# Fitting a minibinder to a B3/B4 domain

A surface that mixes greasy side chains, exposed backbone and charged residues poses an awkward chemical problem: a binder must cover the nonpolar parts without leaving polar groups stranded away from water. Here that surface belonged to a bacterial B3/B4 tRNA-binding domain-containing protein, and its partner was a 79-residue helical minibinder.

Target sequence: MTKHYSISQEVFDKFPGFCRGVVVAIGLTNGAAPADLTAALREAEAALPSILNIDTILENPKISNWREAYRSIGIKPTEFRPSVEALARRVLRGESLPSISTLVDIGSLVTIRHLLPTGAHAIDHLKGDIELRFANGNETFEPFGTDIVEHPAPGEIIFTDGDIVMTRRWTWRQAKHSLVVPETTAVEVNLDGLPPFTQTDVETICAEVAGLLEKYCGGTSRFEVLTKDHPVMDLI

Starting binder: MKLTKTEEKKLKILLSQVKELEKKDGWEVVENIAKIVKEAQKIIGAEEISKLFGLSPYNMDAMLDSAKDLFKKILKENQ

Here is the predicted structure of the unmutated complex.
């Protein structure tokens, strides 16, 4: 049964410089992060102050362009901070990102190395086709860690499995049903490129993610970059 | 928001637990913050919990910070 992964043209129309790298990996093992992966994460954290200053962080377009993108679709970034900014600010305060699991730590590493938002979703239990699109407002979201049922606002960008939302507000909050857990064997890892990232930059970082997954989690992987001209891929 | 004295004590304990989780690694962090958030919801309600930064393994550090800040704010306002 072939499932599709798509980004709606409406998203590309609103954000013409946007592209999404998608790494699909199967046959994975998601255990505790090995020491050399943890060391790489700590090195990336230690290097971050040499390229960002917390007092001037919004002068970096890799950060500020996410705030602008949020504002353009009616989201207050001071209330719903973009994920890349949240992680960067914690590191710049001198705090370490927690080591959670191999899959999670790869995402943290890539995010901090490149200041490029990453996310991952287990694809073992998806209901159907998955899409990044503007919400209609009738979709259902069940955030991890709560018993709350929410509905996205019309006009927010969601990543969704039919009418069951996986991520609200583009990069902000993740649902229970697609959560990456220690038992997860198959994932999509998404890399969200706004300017100044080019499609080529995102492709290069996809290859880095694929290499890290194969090195630390095993299995096999492939990737594509979804663009306005190539908005759909097969999701196995 | 106003808490009873019992609720205030429970929320202080949950805040202490968040601070201890900041020192830990592994999947245990994800499981324990989820438990803390569920217990906090019983005290401060779904509306306040909805203000937490995204609860996800990929945002755990931001989540821990957000929970800490929210609990501190509510405890301060209760005085």
């Amino acid at each position: 049964m072939t499932k599709h992964y798509s980004i709606s043209q409406e998203v590309f129309d609103k954000f013409p410089g946007f592209c999404r790298g998608v790494v699909v990996a199967i046959g994975l093992t998601n255990g505790a992060a090995p020491a050399d992966l943890t060391a790489a994460l700590r090195e990336a954290e230690a290097a971050l102050p040499s390229i960002l200053n917390i007092d001037t962080i919004l002068e970096n377009p890799k950060i500020s362009n996410w705030r602008e993108a949020y504002r353009s679709i009616g989201i207050k970034p001071t209330e719903f901070r973009p994920s890349v900014e949240a992680l960067a600010r914690r590191v710049l305060r001198g705090e370490s990102l927690p080591s959670i699991s191999t899959l999670v730590d790869i995402g943290s590493l890539v995010t901090i190395r490149h200041l490029l938002p990453t996310g991952a979703h287990a694809i073992d239990h998806l209901k159907g086709d998955i899409e990044l699109r503007f919400a209609n407002g009738n979709e259902t979201f069940e955030p991890f860690g709560t018993d709350i049922v929410e509905h996205p606002a019309p006009g927010e960008i969601i990543f969704t499995d039919g009418d069951i939302v996986m991520t609200r507000r583009w990069t902000w909050r993740q649902a229970k049903h697609s959560l990456v857990v220690p038992e997860t064997t198959a994932v999509e890892v998404n890399l969200d490129g706004l300017p100044p990232f080019t499609q080529t930059d995102v492709e290069t970082i996809c290859a880095e993610v694929a290499g890290l997954l194969e090195k630390y989690c095993g299995g096999t992987s492939r990737f594509e970059v979804l663009t306005k001209d190539h908005p759909v891929m097969d999701l196995i | 928001m106003k808490l009873t004295k019992t609720e205030e004590k429970k929320l202080k304990i949950l805040l202490s637990q968040v601070k201890e989780l900041e020192k830990k690694d592994g999947w245990e962090v994800v499981e324990n913050i989820a438990k803390i958030v569920k217990e906090a919801q019983k005290i401060i309600g779904a509306e306040e919990i909805s203000k937490l930064f995204g609860l996800s393994p990929y945002n755990m550090d931001a989540m821990l910070d957000s929970a800490k800040d929210l609990f501190k704010k509510i405890l301060k306002e209760n005085q």

All structures and binding outcomes below were computed by a predictive model, and none was measured. Each design made substitutions in the incumbent, the best binder so far, and was compared with it.

## The fourth helix and the loops

The M60→L substitution was predicted to leave affinity about the same. Leucine lay against the target's P98 and I100 just as methionine had, suggesting that either hydrophobic side chain could cover this patch. The starting binder remained the incumbent.

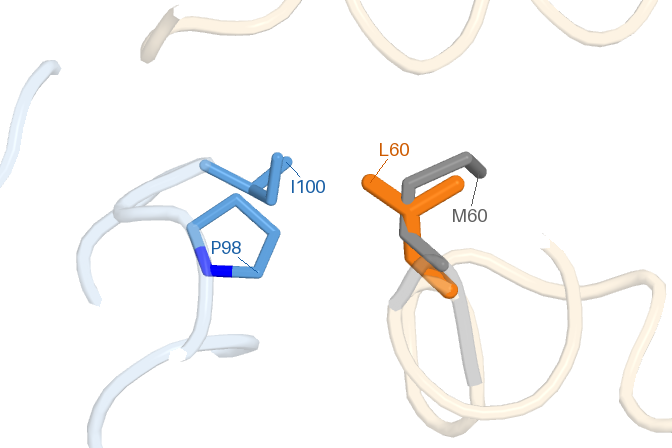
M60→L beside target P98 and I100, with the old side chain gray, the new one orange and target residues blue. Throughout, dashed lines are the polar contacts of just the one model drawn; the text counts only contacts that most of the models share.

Our model suggested that G26→W/G54→V hindered recognition of the target. Binder G26 had shared a backbone hydrogen bond with target S99, while G54 had grazed target W172 and R173. The variant could not be placed reliably. Larger side chains may have crowded or strained these loops, but neither substitution was tested alone.

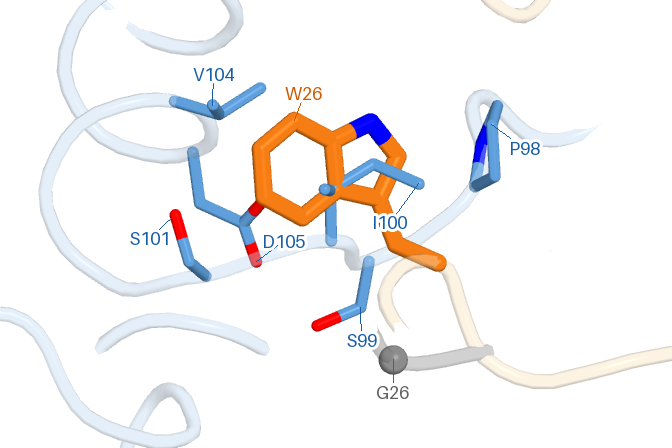
G26→W laid onto the incumbent's pose, near target S99, I100 and V104.

Given D25→S/W27→D/L52→K/L55→Q, the binder was expected to bind worse. Its W27 had rested on target I100, V181 and P182, L55 on target F144 and G145, and D25 had hydrogen-bonded to the target's S99 backbone. Making hydrophobic contacts polar plausibly hurt, although no dependable complex emerged to show how.

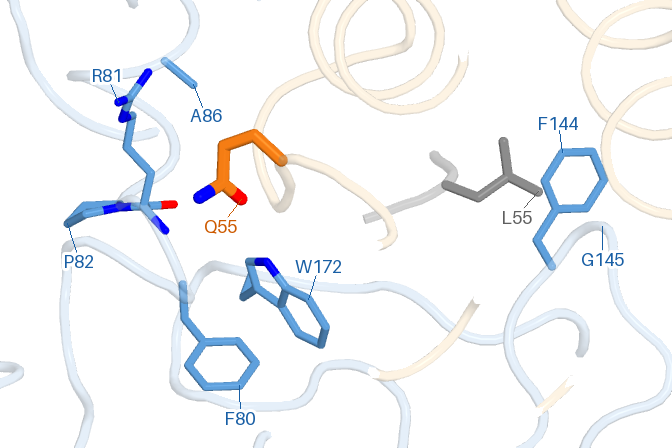
L55→Q superimposed on the incumbent's pose, near target F144, G145 and W172.

W27→E on its own made the binder less potent than the incumbent in the prediction. Again the binding geometry was unresolved. A carboxylate is probably a poor replacement for a broad indole ring against the target's nonpolar I100, V181 and P182.

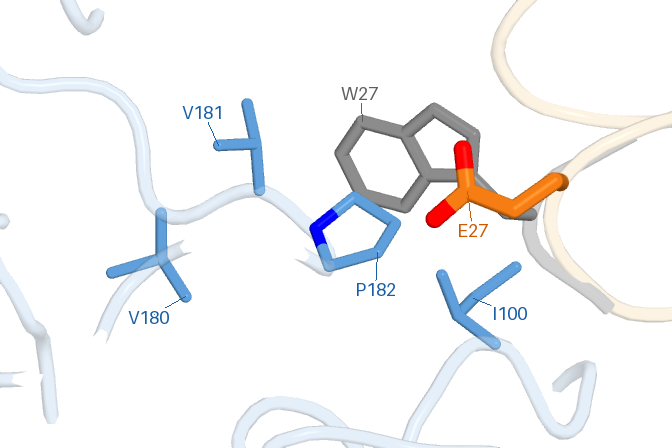
W27→E laid onto the incumbent's pose, beside target I100, V180, V181 and P182.

## The middle helices and the long loop

The L52→M substitution spared predicted affinity and was not retained. Both side chains only brushed target W172 and R173, so there was apparently little packing to gain or lose.

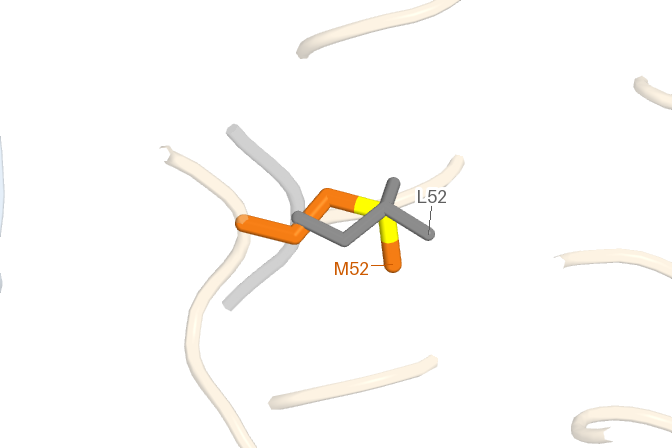
L52→M, with no target residue close enough to draw.

Our model suggested that A46→M/S50→Q made little difference to recognition. Methionine took over alanine's contact with target I148, while binder I49 lost its own. Glutamine, like serine, merely skimmed the target around E150, W172 and R173. The extra length brought no evident benefit, and the incumbent stood.

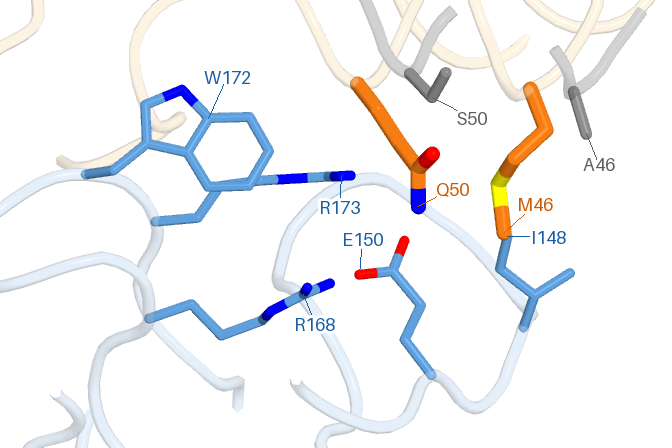
A46→M/S50→Q near target I148, E150, W172 and R173.

With W27→M, the binder was expected to bind worse. No trustworthy pose replaced tryptophan's fit against target I100, V181 and P182. Since both methionine and glutamate fell short, hydrophobicity alone seemed insufficient here, and the ring's size and flat shape probably mattered.

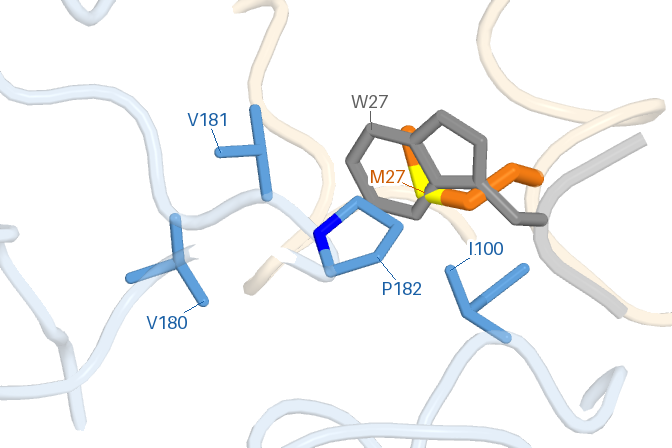
W27→M beside target I100, V180, V181 and P182.

L52→Y left the modelled binder about as potent as the incumbent and was set aside. Leucine had scarcely reached the target, and tyrosine made no consistent contact. Next door, binder F53 traded packing on target R81 and W172 for a backbone hydrogen bond to R173.

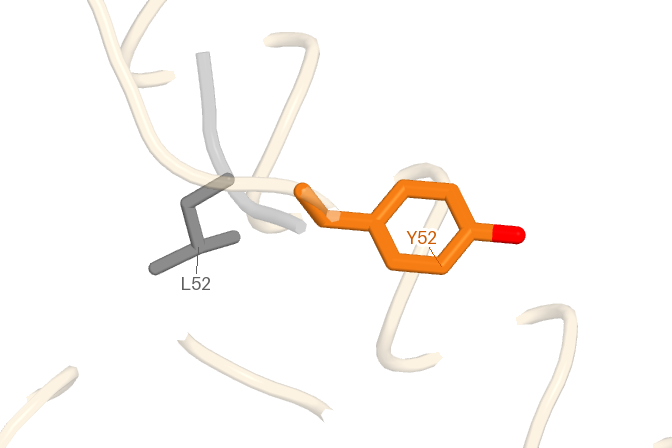
L52→Y, with no target residue within drawing distance.

The W27→M/V30→I/F53→M/S56→L substitutions compromised predicted affinity. Binder V30 had touched target I100 and F144, F53 had met target R81 and W172, and S56 had hydrogen-bonded to target Q174. No convincing pose remained. Because W27→M was already harmful alone, this design said little about its companions.

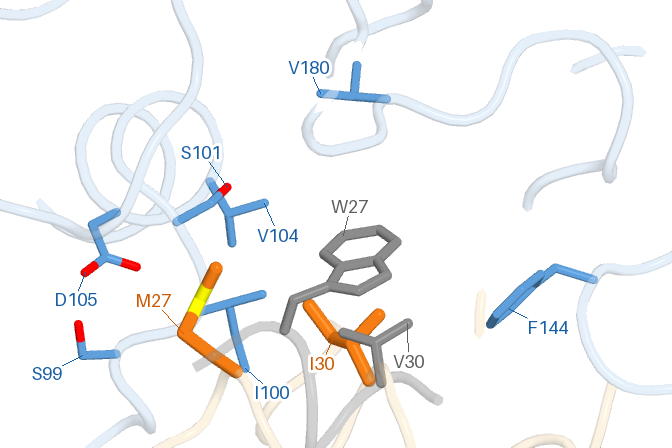
W27→M/V30→I laid onto the incumbent's pose, near target I100, V104 and F144.

## Where the long loop meets the fourth helix

Our model suggested that D61→G greatly enhanced recognition. Aspartate had pressed against target L87, R90, L97 and P98, a largely nonpolar setting despite the arginine. Glycine touched this patch only lightly, and binder E22 gained a salt bridge to target R90.

That bridge had also appeared with L52→M and L52→Y without benefit, so the likelier explanation was relief from crowding or from partly burying a charge. D61→G was carried forward.

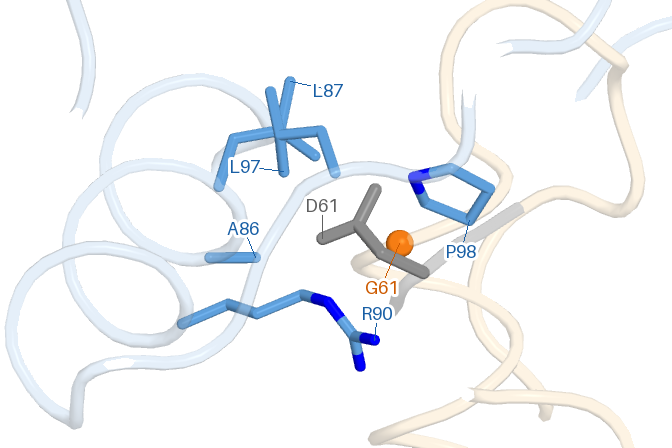
D61→G among target A86, L87, R90, L97 and P98.

Given P57→L/N59→H/A62→Y/L64→V, the new incumbent was expected to bind far worse. Leucine exchanged proline's contact with target L179 for L103, V104, A120 and V180, and histidine settled against target S83 and L87. However, binder G54 lost its backbone hydrogen bond to target W172, and F53 left target S83 and A86. Removing the rigid proline may have disturbed the loop, though the other substitutions could also have been responsible.

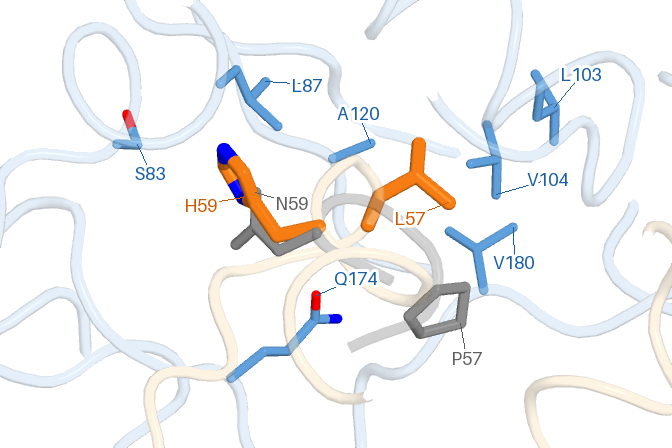
P57→L/N59→H near target S83, L87, V104 and Q174, with the old binder laid onto the new pose.

L55→G/Y58→I rendered the binder more potent than the incumbent in the prediction. Glycine gave up leucine's packing on target F144 and G145. Isoleucine kept tyrosine's contacts with target V104, G107 and G119, adding T118 and a backbone hydrogen bond to S108. Binder W27 lost its backbone bond to target I100 but spread onto S101, V104 and V180. A slimmer loop may have seated more closely, and both substitutions were kept.

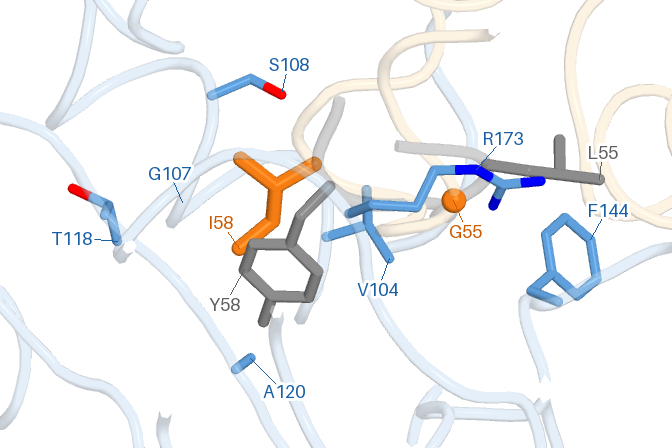
L55→G/Y58→I near target V104, S108, T118 and F144.

The E22→D/V37→H/F53→G/G54→N substitutions boosted predicted affinity. Asparagine hydrogen-bonded to the backbone of target R81 and S83 while preserving the main-chain bond to W172. Glycine surrendered phenylalanine's packing on target S83, A86 and W172, perhaps making room for that asparagine. Binder D22 maintained the salt bridge to target R90, and position 37 stayed peripheral. All four entered the incumbent, their separate contributions unknown.

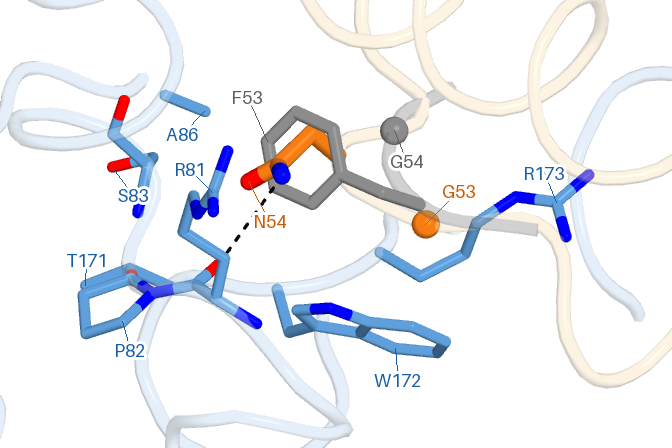
F53→G/G54→N beside target R81, S83, W172 and R173.

Our model suggested that H37→D/I58→Y hindered recognition. The restored tyrosine touched target V104 and A120 but lacked isoleucine's contacts with G107, T118 and G119 and its backbone bond to S108. Position 37 hardly met the target either way. This pointed toward a better fit for isoleucine, although the added negative charge could also have contributed.

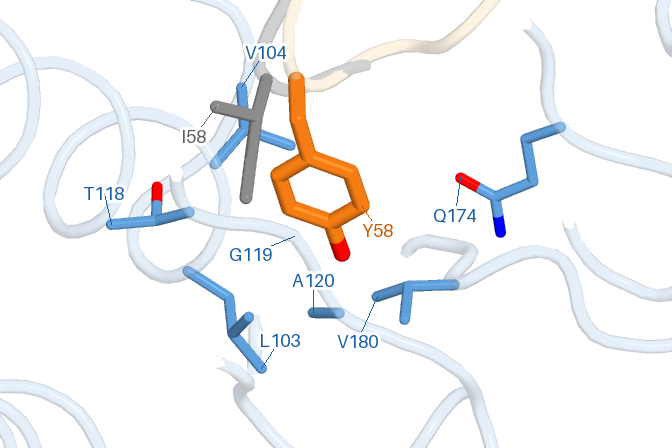
I58→Y among target V104, T118, G119 and A120.

## The rim of the interface

With K24→T/Q41→H, the binder was expected to bind much as before. Position 24 stayed at the fringe of target P98, while histidine loosened glutamine's contact with target I148. Binder S50 also lost a hydrogen bond to target E150. These edge contacts seemed to matter little, and the incumbent stayed.

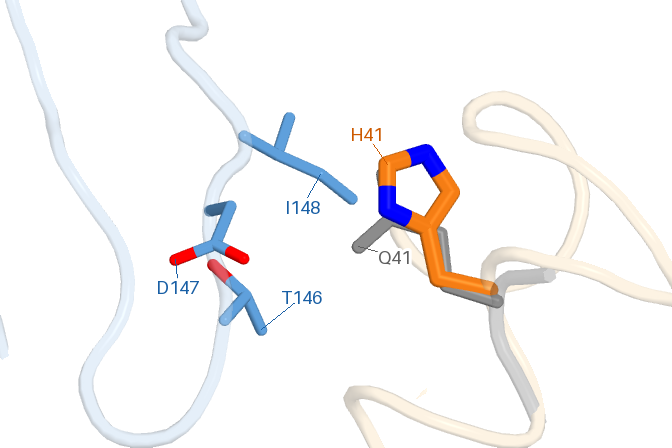
Q41→H beside target T146, D147 and I148.

D25→N/V29→M/I49→L/M63→R made the modelled binder less potent than the incumbent. Asparagine preserved the bond to target S99, methionine added contact with target P98, and leucine kept target I148 but lost T146. Arginine abandoned the packing of binder M63 on target F144 and sat near target R173. Trading a hydrophobic contact for charge repulsion was a plausible cause, though not one tested in isolation.

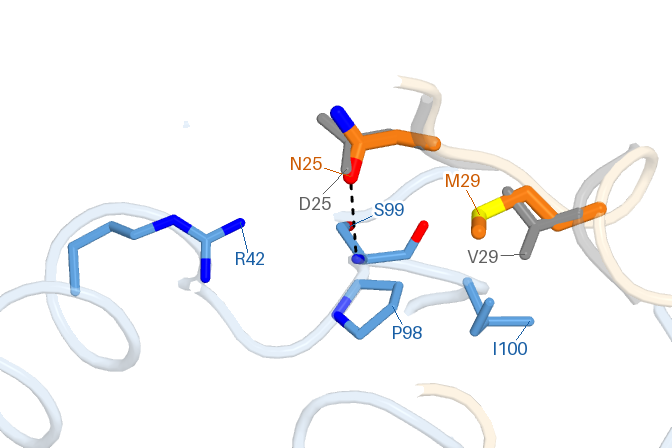
D25→N/V29→M near target R42, P98, S99 and I100.

## The whole interface

The best design carried E22→D/V37→H/F53→G/G54→N/L55→G/Y58→I/D61→G. It was predicted to bind far better than the start, with a confidently modelled interface.

Final binder: MKLTKTEEKKLKILLSQVKELDKKDGWEVVENIAKIHKEAQKIIGAEEISKLGNGSPINMGAMLDSAKDLFKKILKENQ

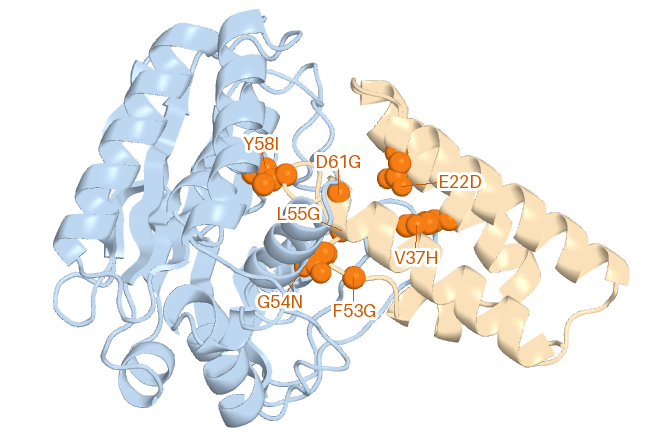
The final complex, with the target pale blue, the binder pale orange and side chains that differ from the start as orange spheres.

The predictions favored tryptophan at binder position 27, covering the target's I100 and V180 to P182, supported by methionine or leucine at 60 and a hydrophobic side chain at 63 against target F144. They most clearly favored glycine over aspartate at 61, facing target L87 and P98.

In the long loop, where the evidence came from grouped substitutions, they favored glycines at 53 and 55 around a hydrogen-bonding asparagine at 54, followed by proline at 57 and a compact, branched hydrophobe at 58. Positions 24, 41, 46, 50 and 52 tolerated the changes tried. The things to avoid were a smaller or charged replacement for W27, a carboxylate at 61 and, less certainly, bulk at 26 or a positive charge at 63 beside the target's R173.